The target is the KH domain of ankyrin repeat and KH domain-containing protein mask-1 from Caenorhabditis elegans.

Target sequence: ESSWKLTIPAYAASRVIGKGGSNVNAVREATGAIIEINKIQESNKQAERTVLAKGTPEMVRYAMNII

Starting antibody Fv: VH: QVQLVQSGAEVKKPGSSVKVSCKASGYTFTDHNIEWVRQAPGQGLEWMGIIFLRIRRADYNQRFKGRVTITADESTSTAYMELSSLRSEDTAVYYCARKGSGHSLYIKLWGQGTLVTVSS VL: DIVMTQTPLSLSVTPGQPASISCRSSQSLLDFAGRSFLHWYLQKPGQSPQLLIYEASNRASGVPDRFSGSGSGTDFTLKISRVEAEDVGVYYCMQTRGRPYTFGQGTKLEIK

A model of the two together, with the target as the first chain:
């Protein structure tokens, strides 16, 4: 089992997530990877978000390529 | 029309294996993953696993670890679930299913079910 | 595994009267975007399950508006405003927040 982290600016997180979570759901269904993104902290508008992908090495690699 | 059509009922002896087929039609087979759910007589629904068609890998409910194998043949648009080392408690209706469109995470389409009876 | 608990397990209703079914999860079903991955199914006698409600509160296509879902996180409710004879069957909640996906035990709805 592998894991991968990507830190992105909070303002870019909406594109990764997609409207109604559509983009992240597409990644989950295409890859089988577990995808989580940490919650937004209101006190820091430029706070970074962490995207975490877990799964087999193949799942994680595919998720990395899509994201 | 979009549908999942499963193979017919089977009667099996304990210790043997069963392989149930699920033929998809009316859509592009690799656009949606195939999942398997079973239901023992008079009991609830139990998720067995999923095959991720784009990466050709399956993920299983751990309670079936080592006994279930889910595969697919893209050329025939057919998924398969094989359960080995059958026991009487494996007597159930086995459903294939897939999620809805729009990258949804809820099952929407179900096959008609396949009764597998395991008896000595 | 996420455990899904339905109450009641059996429900007998006079036609035209409302019905309410509760589903509780052992873990939050919210994702980071605020959606609850909780879905409701009806299995009519002798049939495959059919989708009623997805993501807690959205009616599936063709489902009558007397069916409604509510709740978020860990506590969810399916309501039928006026039960009809065709509503007989077993109702299941299902979570797709995390694999293995899990169902509640089922609630059998009967007509008095």
């Amino acid at each position: 089992e592998s894991s991968w982290k990507l830190t992105i600016p909070a303002y870019a997180a909406s594109r990764v997530i997609g409207k109604g979570g559509s983009n992240v759901n597409a990644v989950r269904e295409a890859t089988g990877a577990i995808i989580e993104i940490n919650k937004i902290q209101e006190s820091n508008k430029q706070a970074e978000r962490t995207v975490l992908a877990k799964g087999t090495p193949e799942m994680v690699r595919y998720a990395m390529n899509i994201i | 029309q979009v549908q999942l059509v499963q193979s017919g009922a089977e009667v099996k002896k304990p210790g043997s294996s069963v392989k149930v087929s699920c033929k998809a039609s009316g859509y592009t087979f690799t656009d949606h993953n195939i999942e398997w759910v079973r239901q023992a007589p008079g009991q609830g629904l139990e998720w067995m696993g999923i095959i991720f068609l784009r990466i050709r890998r399956a993920d299983y409910n751990q309670r079936f670890k080592g006994r279930v194998t889910i595969t697919a043949d893209e050329s025939t648009s057919t998924a398969y679930m094989e359960l080995s080392s059958l026991r009487s408690e494996d007597t159930a209706v086995y459903y294939c299913a897939r999620k809805g469109s729009g990258h949804s995470l809820y099952i929407k389409l179900w096959g008609q079910g396949t009764l597998v009876t395991v008896s000595s | 595994d996420i455990v899904m608990t339905q109450t009641p397990l059996s429900l007998s209703v006079t036609p035209g009267q409302p019905a309410s079914i509760s589903c509780r999860s052992s873990q939050s079903l919210l994702d980071f975007a605020g959606r609850s991955f909780l879905h409701w199914y009806l299995q009519k006698p002798g049939q495959s399950p059919q989708l009623l409600i997805y993501e807690a509160s959205n009616r599936a296509s063709g489902v009558p508006d007397r069916f409604s879902g509510s709740g978020s996180g860990t506590d969810f409710t399916l309501k039928i405003s006026r039960v009809e004879a065709e509503d007989v069957g077993v109702y299941y909640c299902m979570q797709t927040r995390g694999r293995p996906y899990t169902f509640g035990q089922g609630t059998k709805l009967e007509i008095k």

All structures are computed models of the complex, and all binding outcomes are predicted from them rather than measured.

The first variant carries L:Arg35Asn in CDR-L1 (H: and L: mark the heavy and light chains, target residues have no prefix, and each chain is numbered sequentially). L:Arg35 hydrogen-bonds to Asn25 and the Gly20 backbone, but lies close to the like-charged Arg28. The variant ranks better than the start and becomes the working design. Asparagine keeps the Gly20 bond, L:Asp31 gains a salt bridge to Arg28 while nearing Glu36, and H:His103 shifts its packing from Asn25 to Ser22. Removing a positive charge beside Arg28 probably relieves repulsion and favors the new pairing.

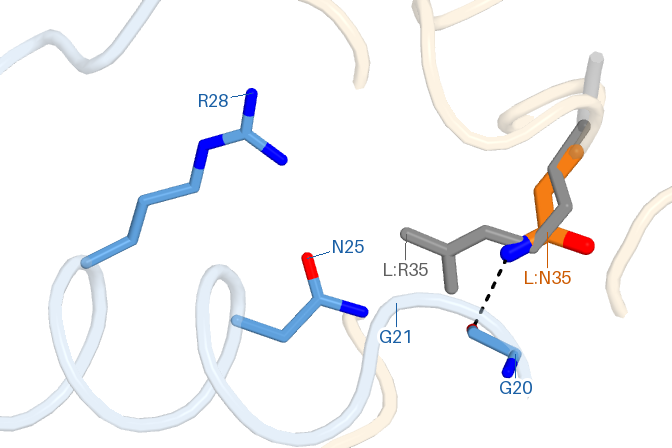
L:Arg35Asn is shown with the old side chain in gray, the new one in orange, and target residues Gly20, Gly21, Asn25 and Arg28 in blue. Only one of the repeated predictions is pictured each time, with dashes for its possible hydrogen bonds; the text follows the consensus of the predictions, so the two can differ.

The next variant combines H:Arg54Lys and H:Ile55Pro in CDR-H2 with H:Lys99Arg in CDR-H3. H:Arg54 rests against Ala30, H:Ile55 contacts Thr31, Met59 and Tyr62, and H:Lys99 forms a salt bridge with Glu29. The combination ranks far lower than the working design. No reliable binding geometry emerges, so the loss cannot be traced to one mutation, although all three alter contacts with the target's helices.

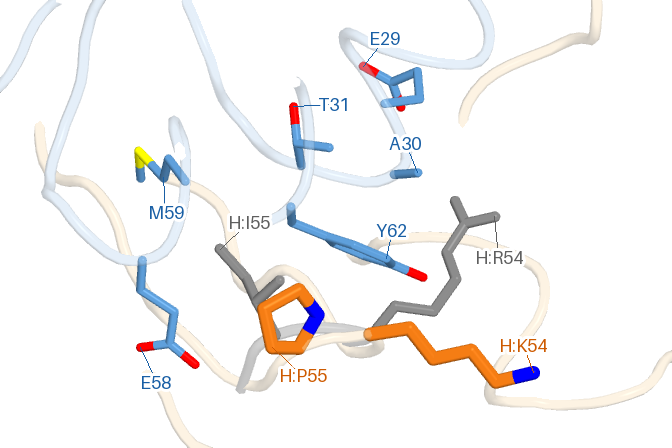
H:Ile55Pro and H:Arg54Lys are overlaid on the earlier pose beside Ala30, Thr31, Met59 and Tyr62.

H:Arg54Ser, H:Ile55Thr and H:Arg57Lys together change the same two CDR-H2 packing residues and an arginine that pairs with Glu58. This set is predicted to be strongly deleterious. The antibody cannot be placed with confidence. Smaller polar side chains may cover the surface around Ala30, Met59 and Tyr62 poorly, but the individual effects are not separated.

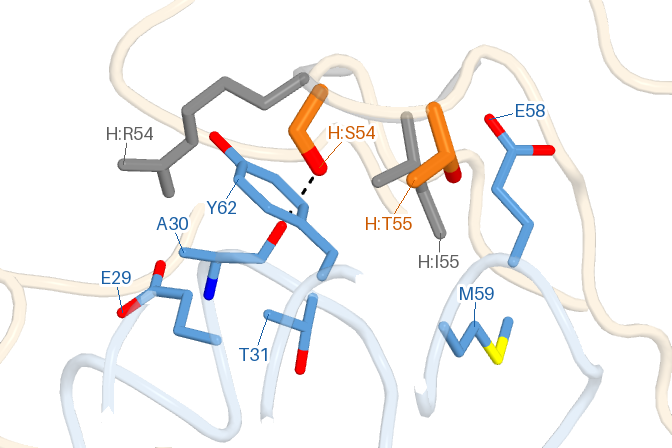
H:Ile55Thr and H:Arg54Ser appear with Ala30, Thr31, Met59 and Tyr62.

Another variant joins H:Arg57Glu with H:Ser104Arg in CDR-H3 and L:Phe37Met in CDR-L1. Beforehand, H:Arg57 has its salt bridge to Glu58, H:Ser104 makes no persistent contact, and L:Phe37 only grazes Asn25 and Arg28. The variant is superior by the score, and all three mutations enter the working design. H:Glu57 packs against and hydrogen-bonds to Thr56, H:Arg104 brushes Gly20 and Asn25, and L:Met37 has no lasting contact. H:Phe52 also gains packing against Met59. The Thr56 bond and added packing plausibly outweigh the lost salt bridge, though no single mutation can be credited.

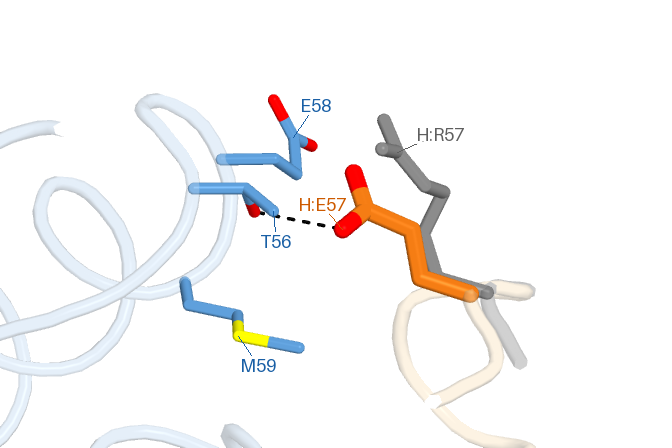
H:Arg57Glu is shown beside Thr56, Glu58 and Met59.

H:Glu57Val then replaces the glutamate bonded to Thr56, a loop residue, with a short, branched hydrophobic side chain. The mutation is expected to reduce affinity greatly. The modeled complex is too uncertain to assign contacts, but valine has no side-chain group that could preserve the hydrogen bond, which may explain the result.

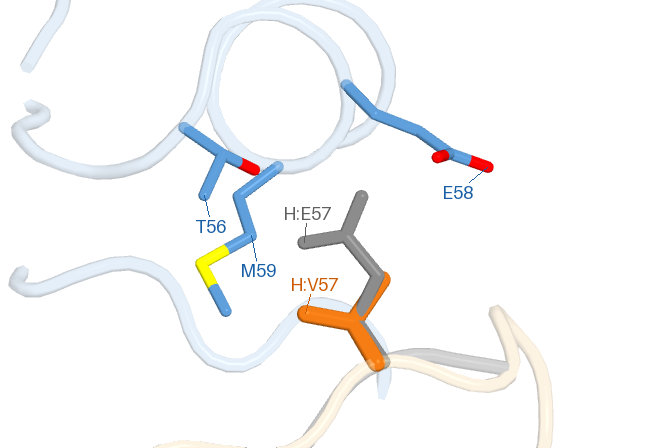
H:Glu57Val is drawn with Thr56, Glu58 and Met59.

H:Glu57Trp exchanges the same partner of Thr56 for a large aromatic residue. This variant ranks far worse, and glutamate stays. Tryptophan lies against Met59 instead of Thr56, the binder shifts on the target, and H:Phe52 loses its own Met59 contact. Taken with valine, this suggests that hydrophobic surface is a poor substitute for a polar contact here.

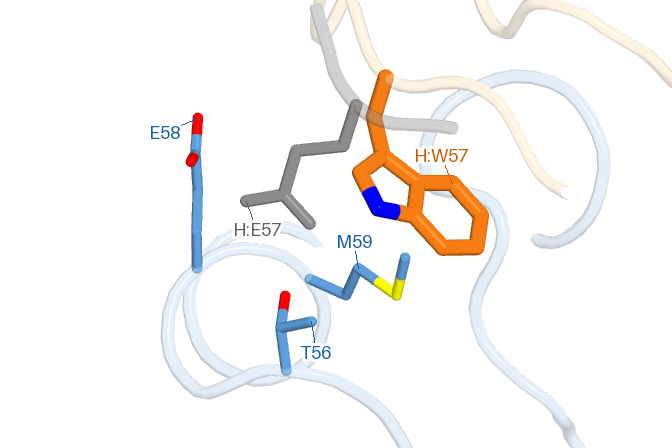
H:Glu57Trp is viewed alongside Thr56, Glu58 and Met59.

In CDR-H3, H:Gly102Arg adds a long, charged side chain at a position with no stable target contact. It is predicted to be beneficial and is carried forward. The arginine only skims Asn25, Ala26 and Glu29, while neighboring H:His103 gains a hydrogen bond to the Ser22 backbone. The effect may be indirect, since replacing glycine restricts a loop's flexibility. A positive charge near Glu29 could also contribute.

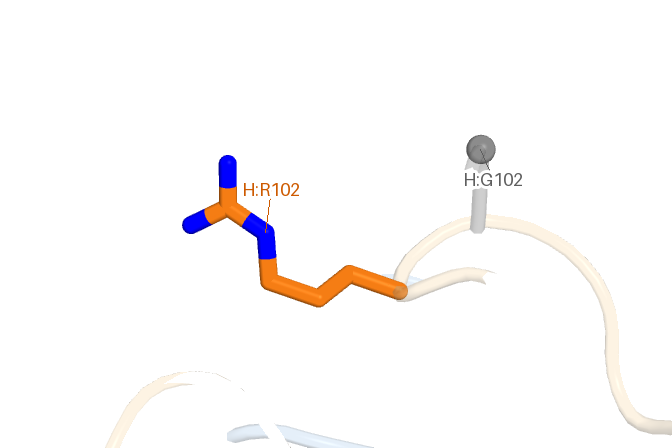
H:Gly102Arg is shown with the old binder overlaid on the new pose and no target residue near enough to draw.

H:Ile55Pro is next paired with L:Asn35Lys. In the current working design, H:Ile55 contacts Glu58, Met59 and Tyr62, and L:Asn35 bonds to the Gly20 backbone. The pair ranks lower and is not kept. Proline retains the isoleucine's partners and adds Thr31, and H:Arg54 gains packing against Tyr62, whereas lysine touches Gly20 without the hydrogen bond. Losing that bond and restoring a positive charge near Arg28 would fit the earlier preference for asparagine over arginine, but proline may share the responsibility.

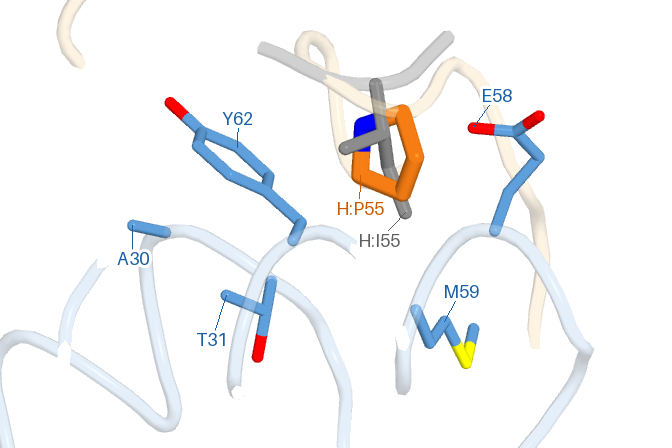
H:Ile55Pro is shown among Ala30, Thr31, Glu58, Met59 and Tyr62.

L:Asp31Leu changes the CDR-L1 aspartate that forms a salt bridge with Arg28 and sits near the like-charged Glu36. By the score, the variant is far inferior to the working design. It yields no dependable model of the complex. Leucine is broadly similar in shape but uncharged, so the missing attraction to Arg28 is a likely cause.

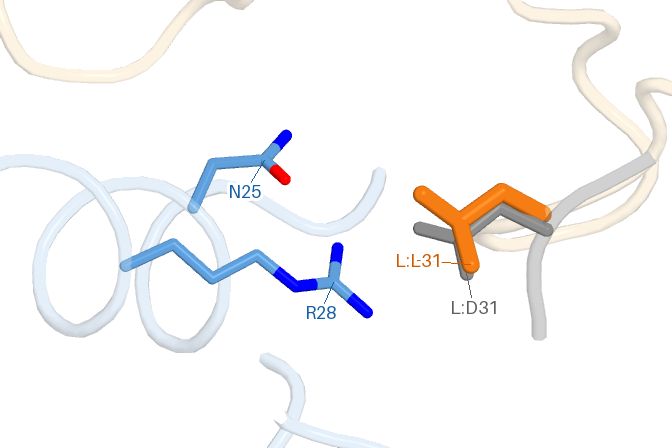
L:Asp31Leu is superimposed on the earlier pose near Asn25 and Arg28.

L:Asp31Val puts a smaller hydrophobic residue in place of that same partner of Arg28. A large reduction in affinity is expected. Valine makes no consistent target contact, and L:Phe32 trades packing against Glu36 for Arg49. Two like-charge approaches also disappear, H:Glu35 with Glu29 and L:Arg97 with Arg28. Both substitutions of L:Asp31 suggest that its salt bridge is worth more than relief from nearby repulsion.

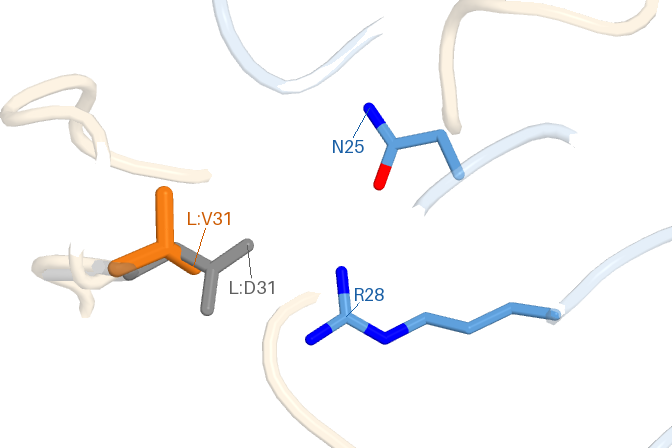
L:Asp31Val appears next to Asn25 and Arg28.

H:Arg54Trp and L:Phe32Arg are introduced together. H:Arg54 now has only glancing contact with Ala30 and Tyr62, while L:Phe32, in CDR-L1, lies against the strand residues Glu36 and Ile37. The variant ranks much worse. Its placement on the target is unresolved. Arginine may suit the nonpolar Ile37 contact poorly, or tryptophan may crowd the helices, and the pair does not distinguish these possibilities.

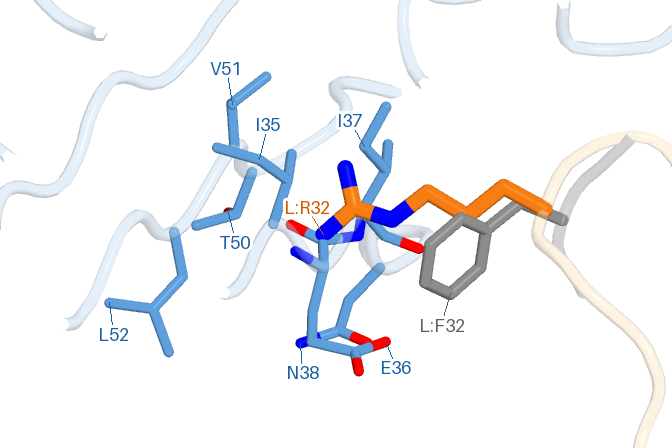
L:Phe32Arg is laid onto the earlier pose, with target residues including Ile35, Glu36 and Ile37.

The following variant contains H:Asn33Tyr in CDR-H1 and L:Arg99His in CDR-L3. H:Asn33 hydrogen-bonds to both the backbone and side chain of Glu29, and L:Arg99 bonds to the Gly32 backbone. Together the mutations are predicted to be highly deleterious. No trustworthy arrangement of the complex is obtained. Each changes the reach and shape of a hydrogen-bonding side chain, so either could be responsible.

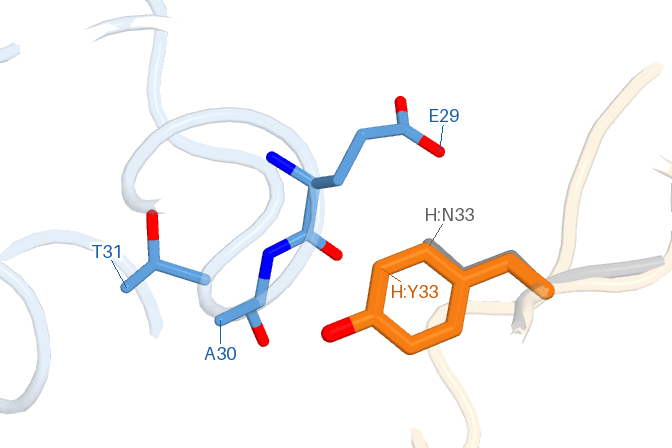
H:Asn33Tyr is overlaid on the earlier pose beside Glu29, Ala30 and Thr31.

L:Arg99His alone isolates the change to the residue that bonds to Gly32. It ranks far below the working design. Histidine has no sustained target contact, H:Ile55 moves its packing from Glu58 to Thr31, and the salt bridge between L:Asp31 and Arg28 is lost. Histidine is probably too short to reach the Gly32 backbone, and losing that anchor may disturb other parts of the interface.

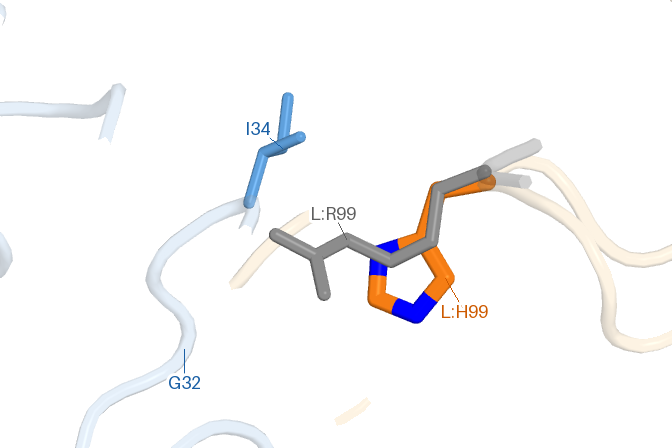
L:Arg99His is drawn with Gly32 and Ile34.

H:Glu57Gln and H:Arg104Gln replace two charged residues with amides. At this stage H:Glu57 bonds to Thr56 and packs against Thr56 and Glu58, while H:Arg104 bonds to the Gly20 backbone. The change is predicted to be neutral, and the working design is retained. H:Gln57 preserves the bond and packing with Thr56, whereas H:Gln104 merely brushes Asn25. Unless opposing effects cancel, hydrogen bonding seems to matter more than charge for H:Glu57, and the bond from H:Arg104 appears dispensable.

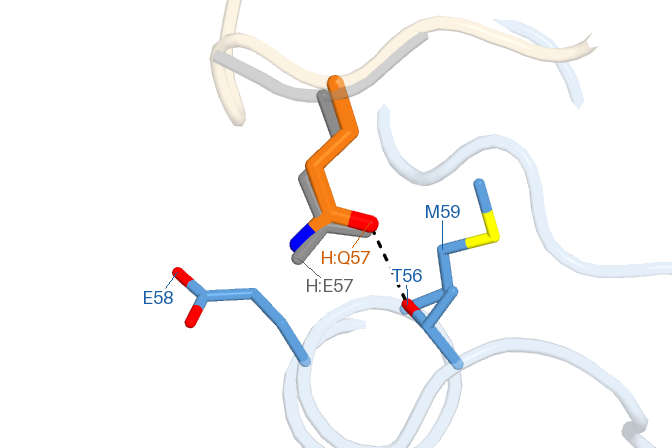
H:Glu57Gln is shown near Thr56, Glu58 and Met59.

H:Asn33His substitutes an imidazole ring for the amide that holds Glu29 by its backbone and side chain. The result is greatly inferior by the score. The binding mode is too uncertain for new contacts to be described. Although histidine can form hydrogen bonds, it probably cannot reproduce the compact geometry of asparagine, a limitation that would also apply to tyrosine.

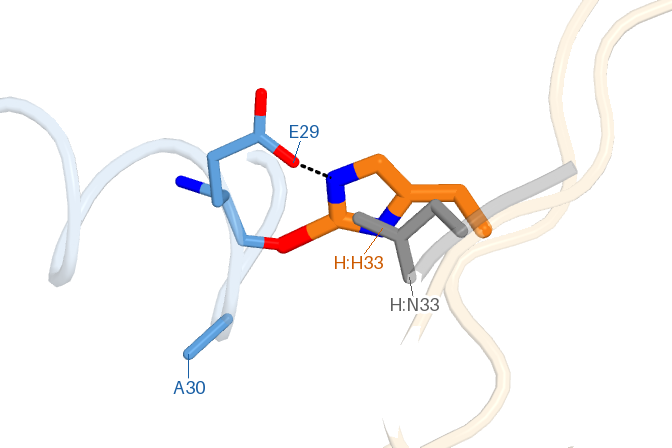
H:Asn33His appears beside Glu29 and Ala30.

L:Phe32Met is combined with L:Met37Phe, which restores the starting residue at that position. L:Phe32 packs against Glu36 and Ile37, and L:Met37 has no regular target contact. The pair is expected to enhance affinity, and both mutations are adopted. L:Met32 keeps both strand contacts and also reaches the helix residue Ile17, while L:Phe37 lightly touches Asn25 and Arg28. Flexible methionine may fit better between helix and strand, but its effect is not separated from that of the restored phenylalanine.

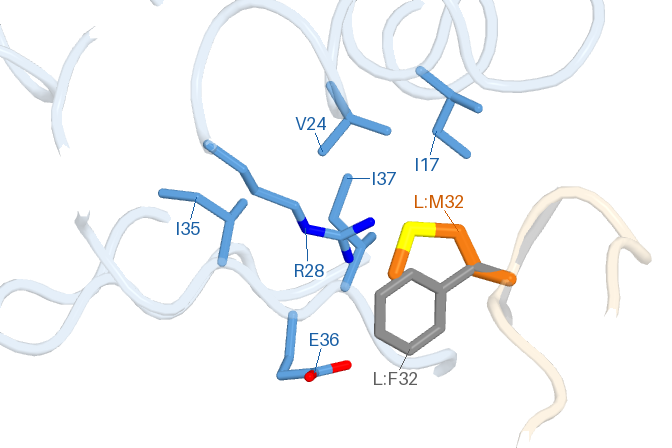
L:Phe32Met is shown with Ile17, Val24, Arg28, Ile35, Glu36 and Ile37.

This working design is the best overall, ranking far higher than the start, and its interface is modeled with confidence. It differs from the start by H:Arg57Glu, H:Gly102Arg, H:Ser104Arg, L:Phe32Met and L:Arg35Asn.

Final antibody Fv: VH: QVQLVQSGAEVKKPGSSVKVSCKASGYTFTDHNIEWVRQAPGQGLEWMGIIFLRIREADYNQRFKGRVTITADESTSTAYMELSSLRSEDTAVYYCARKGSRHRLYIKLWGQGTLVTVSS VL: DIVMTQTPLSLSVTPGQPASISCRSSQSLLDMAGNSFLHWYLQKPGQSPQLLIYEASNRASGVPDRFSGSGSGTDFTLKISRVEAEDVGVYYCMQTRGRPYTFGQGTKLEIK

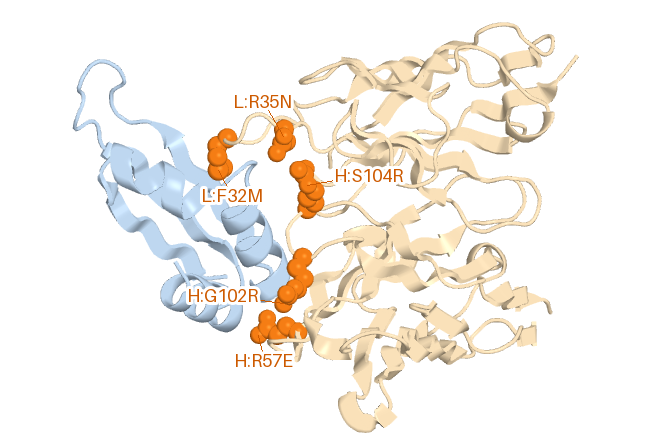
The whole final complex is shown with the target in pale blue, the binder in pale orange, and side chains that differ from the start as orange spheres.

Against this target, the predictions favor closely fitted polar contacts around Arg28, Glu29 and Gly32. The clearest preferences are a compact amide at H:Asn33 for Glu29, a carboxylate at L:Asp31 for Arg28, and a long hydrogen-bond donor at L:Arg99 for the Gly32 backbone. Neutral L:Asn35 suits the Gly20 backbone, and Thr56 is served by H:Glu57, with glutamine apparently tolerated. H:Arg102 is preferred to glycine despite little direct contact.

Hydrophobic side chains supply the surrounding packing, with H:Phe52 and H:Ile55 covering the patch at Met59 and Tyr62, and L:Met32 reaching Ile17 and Ile37. The modeled interface also includes salt bridges from H:Lys99 to Glu29 and L:Arg97 to Glu36, and helix contacts from H:His103 and H:Leu105, although none of these positions is varied alone.

The predictions disfavor a positive charge in place of L:Asn35, hydrophobic replacements for L:Asp31 or H:Glu57, and rings in place of H:Asn33 or L:Arg99. Across these variants, added packing does not appear to compensate for the loss of a well-placed polar contact.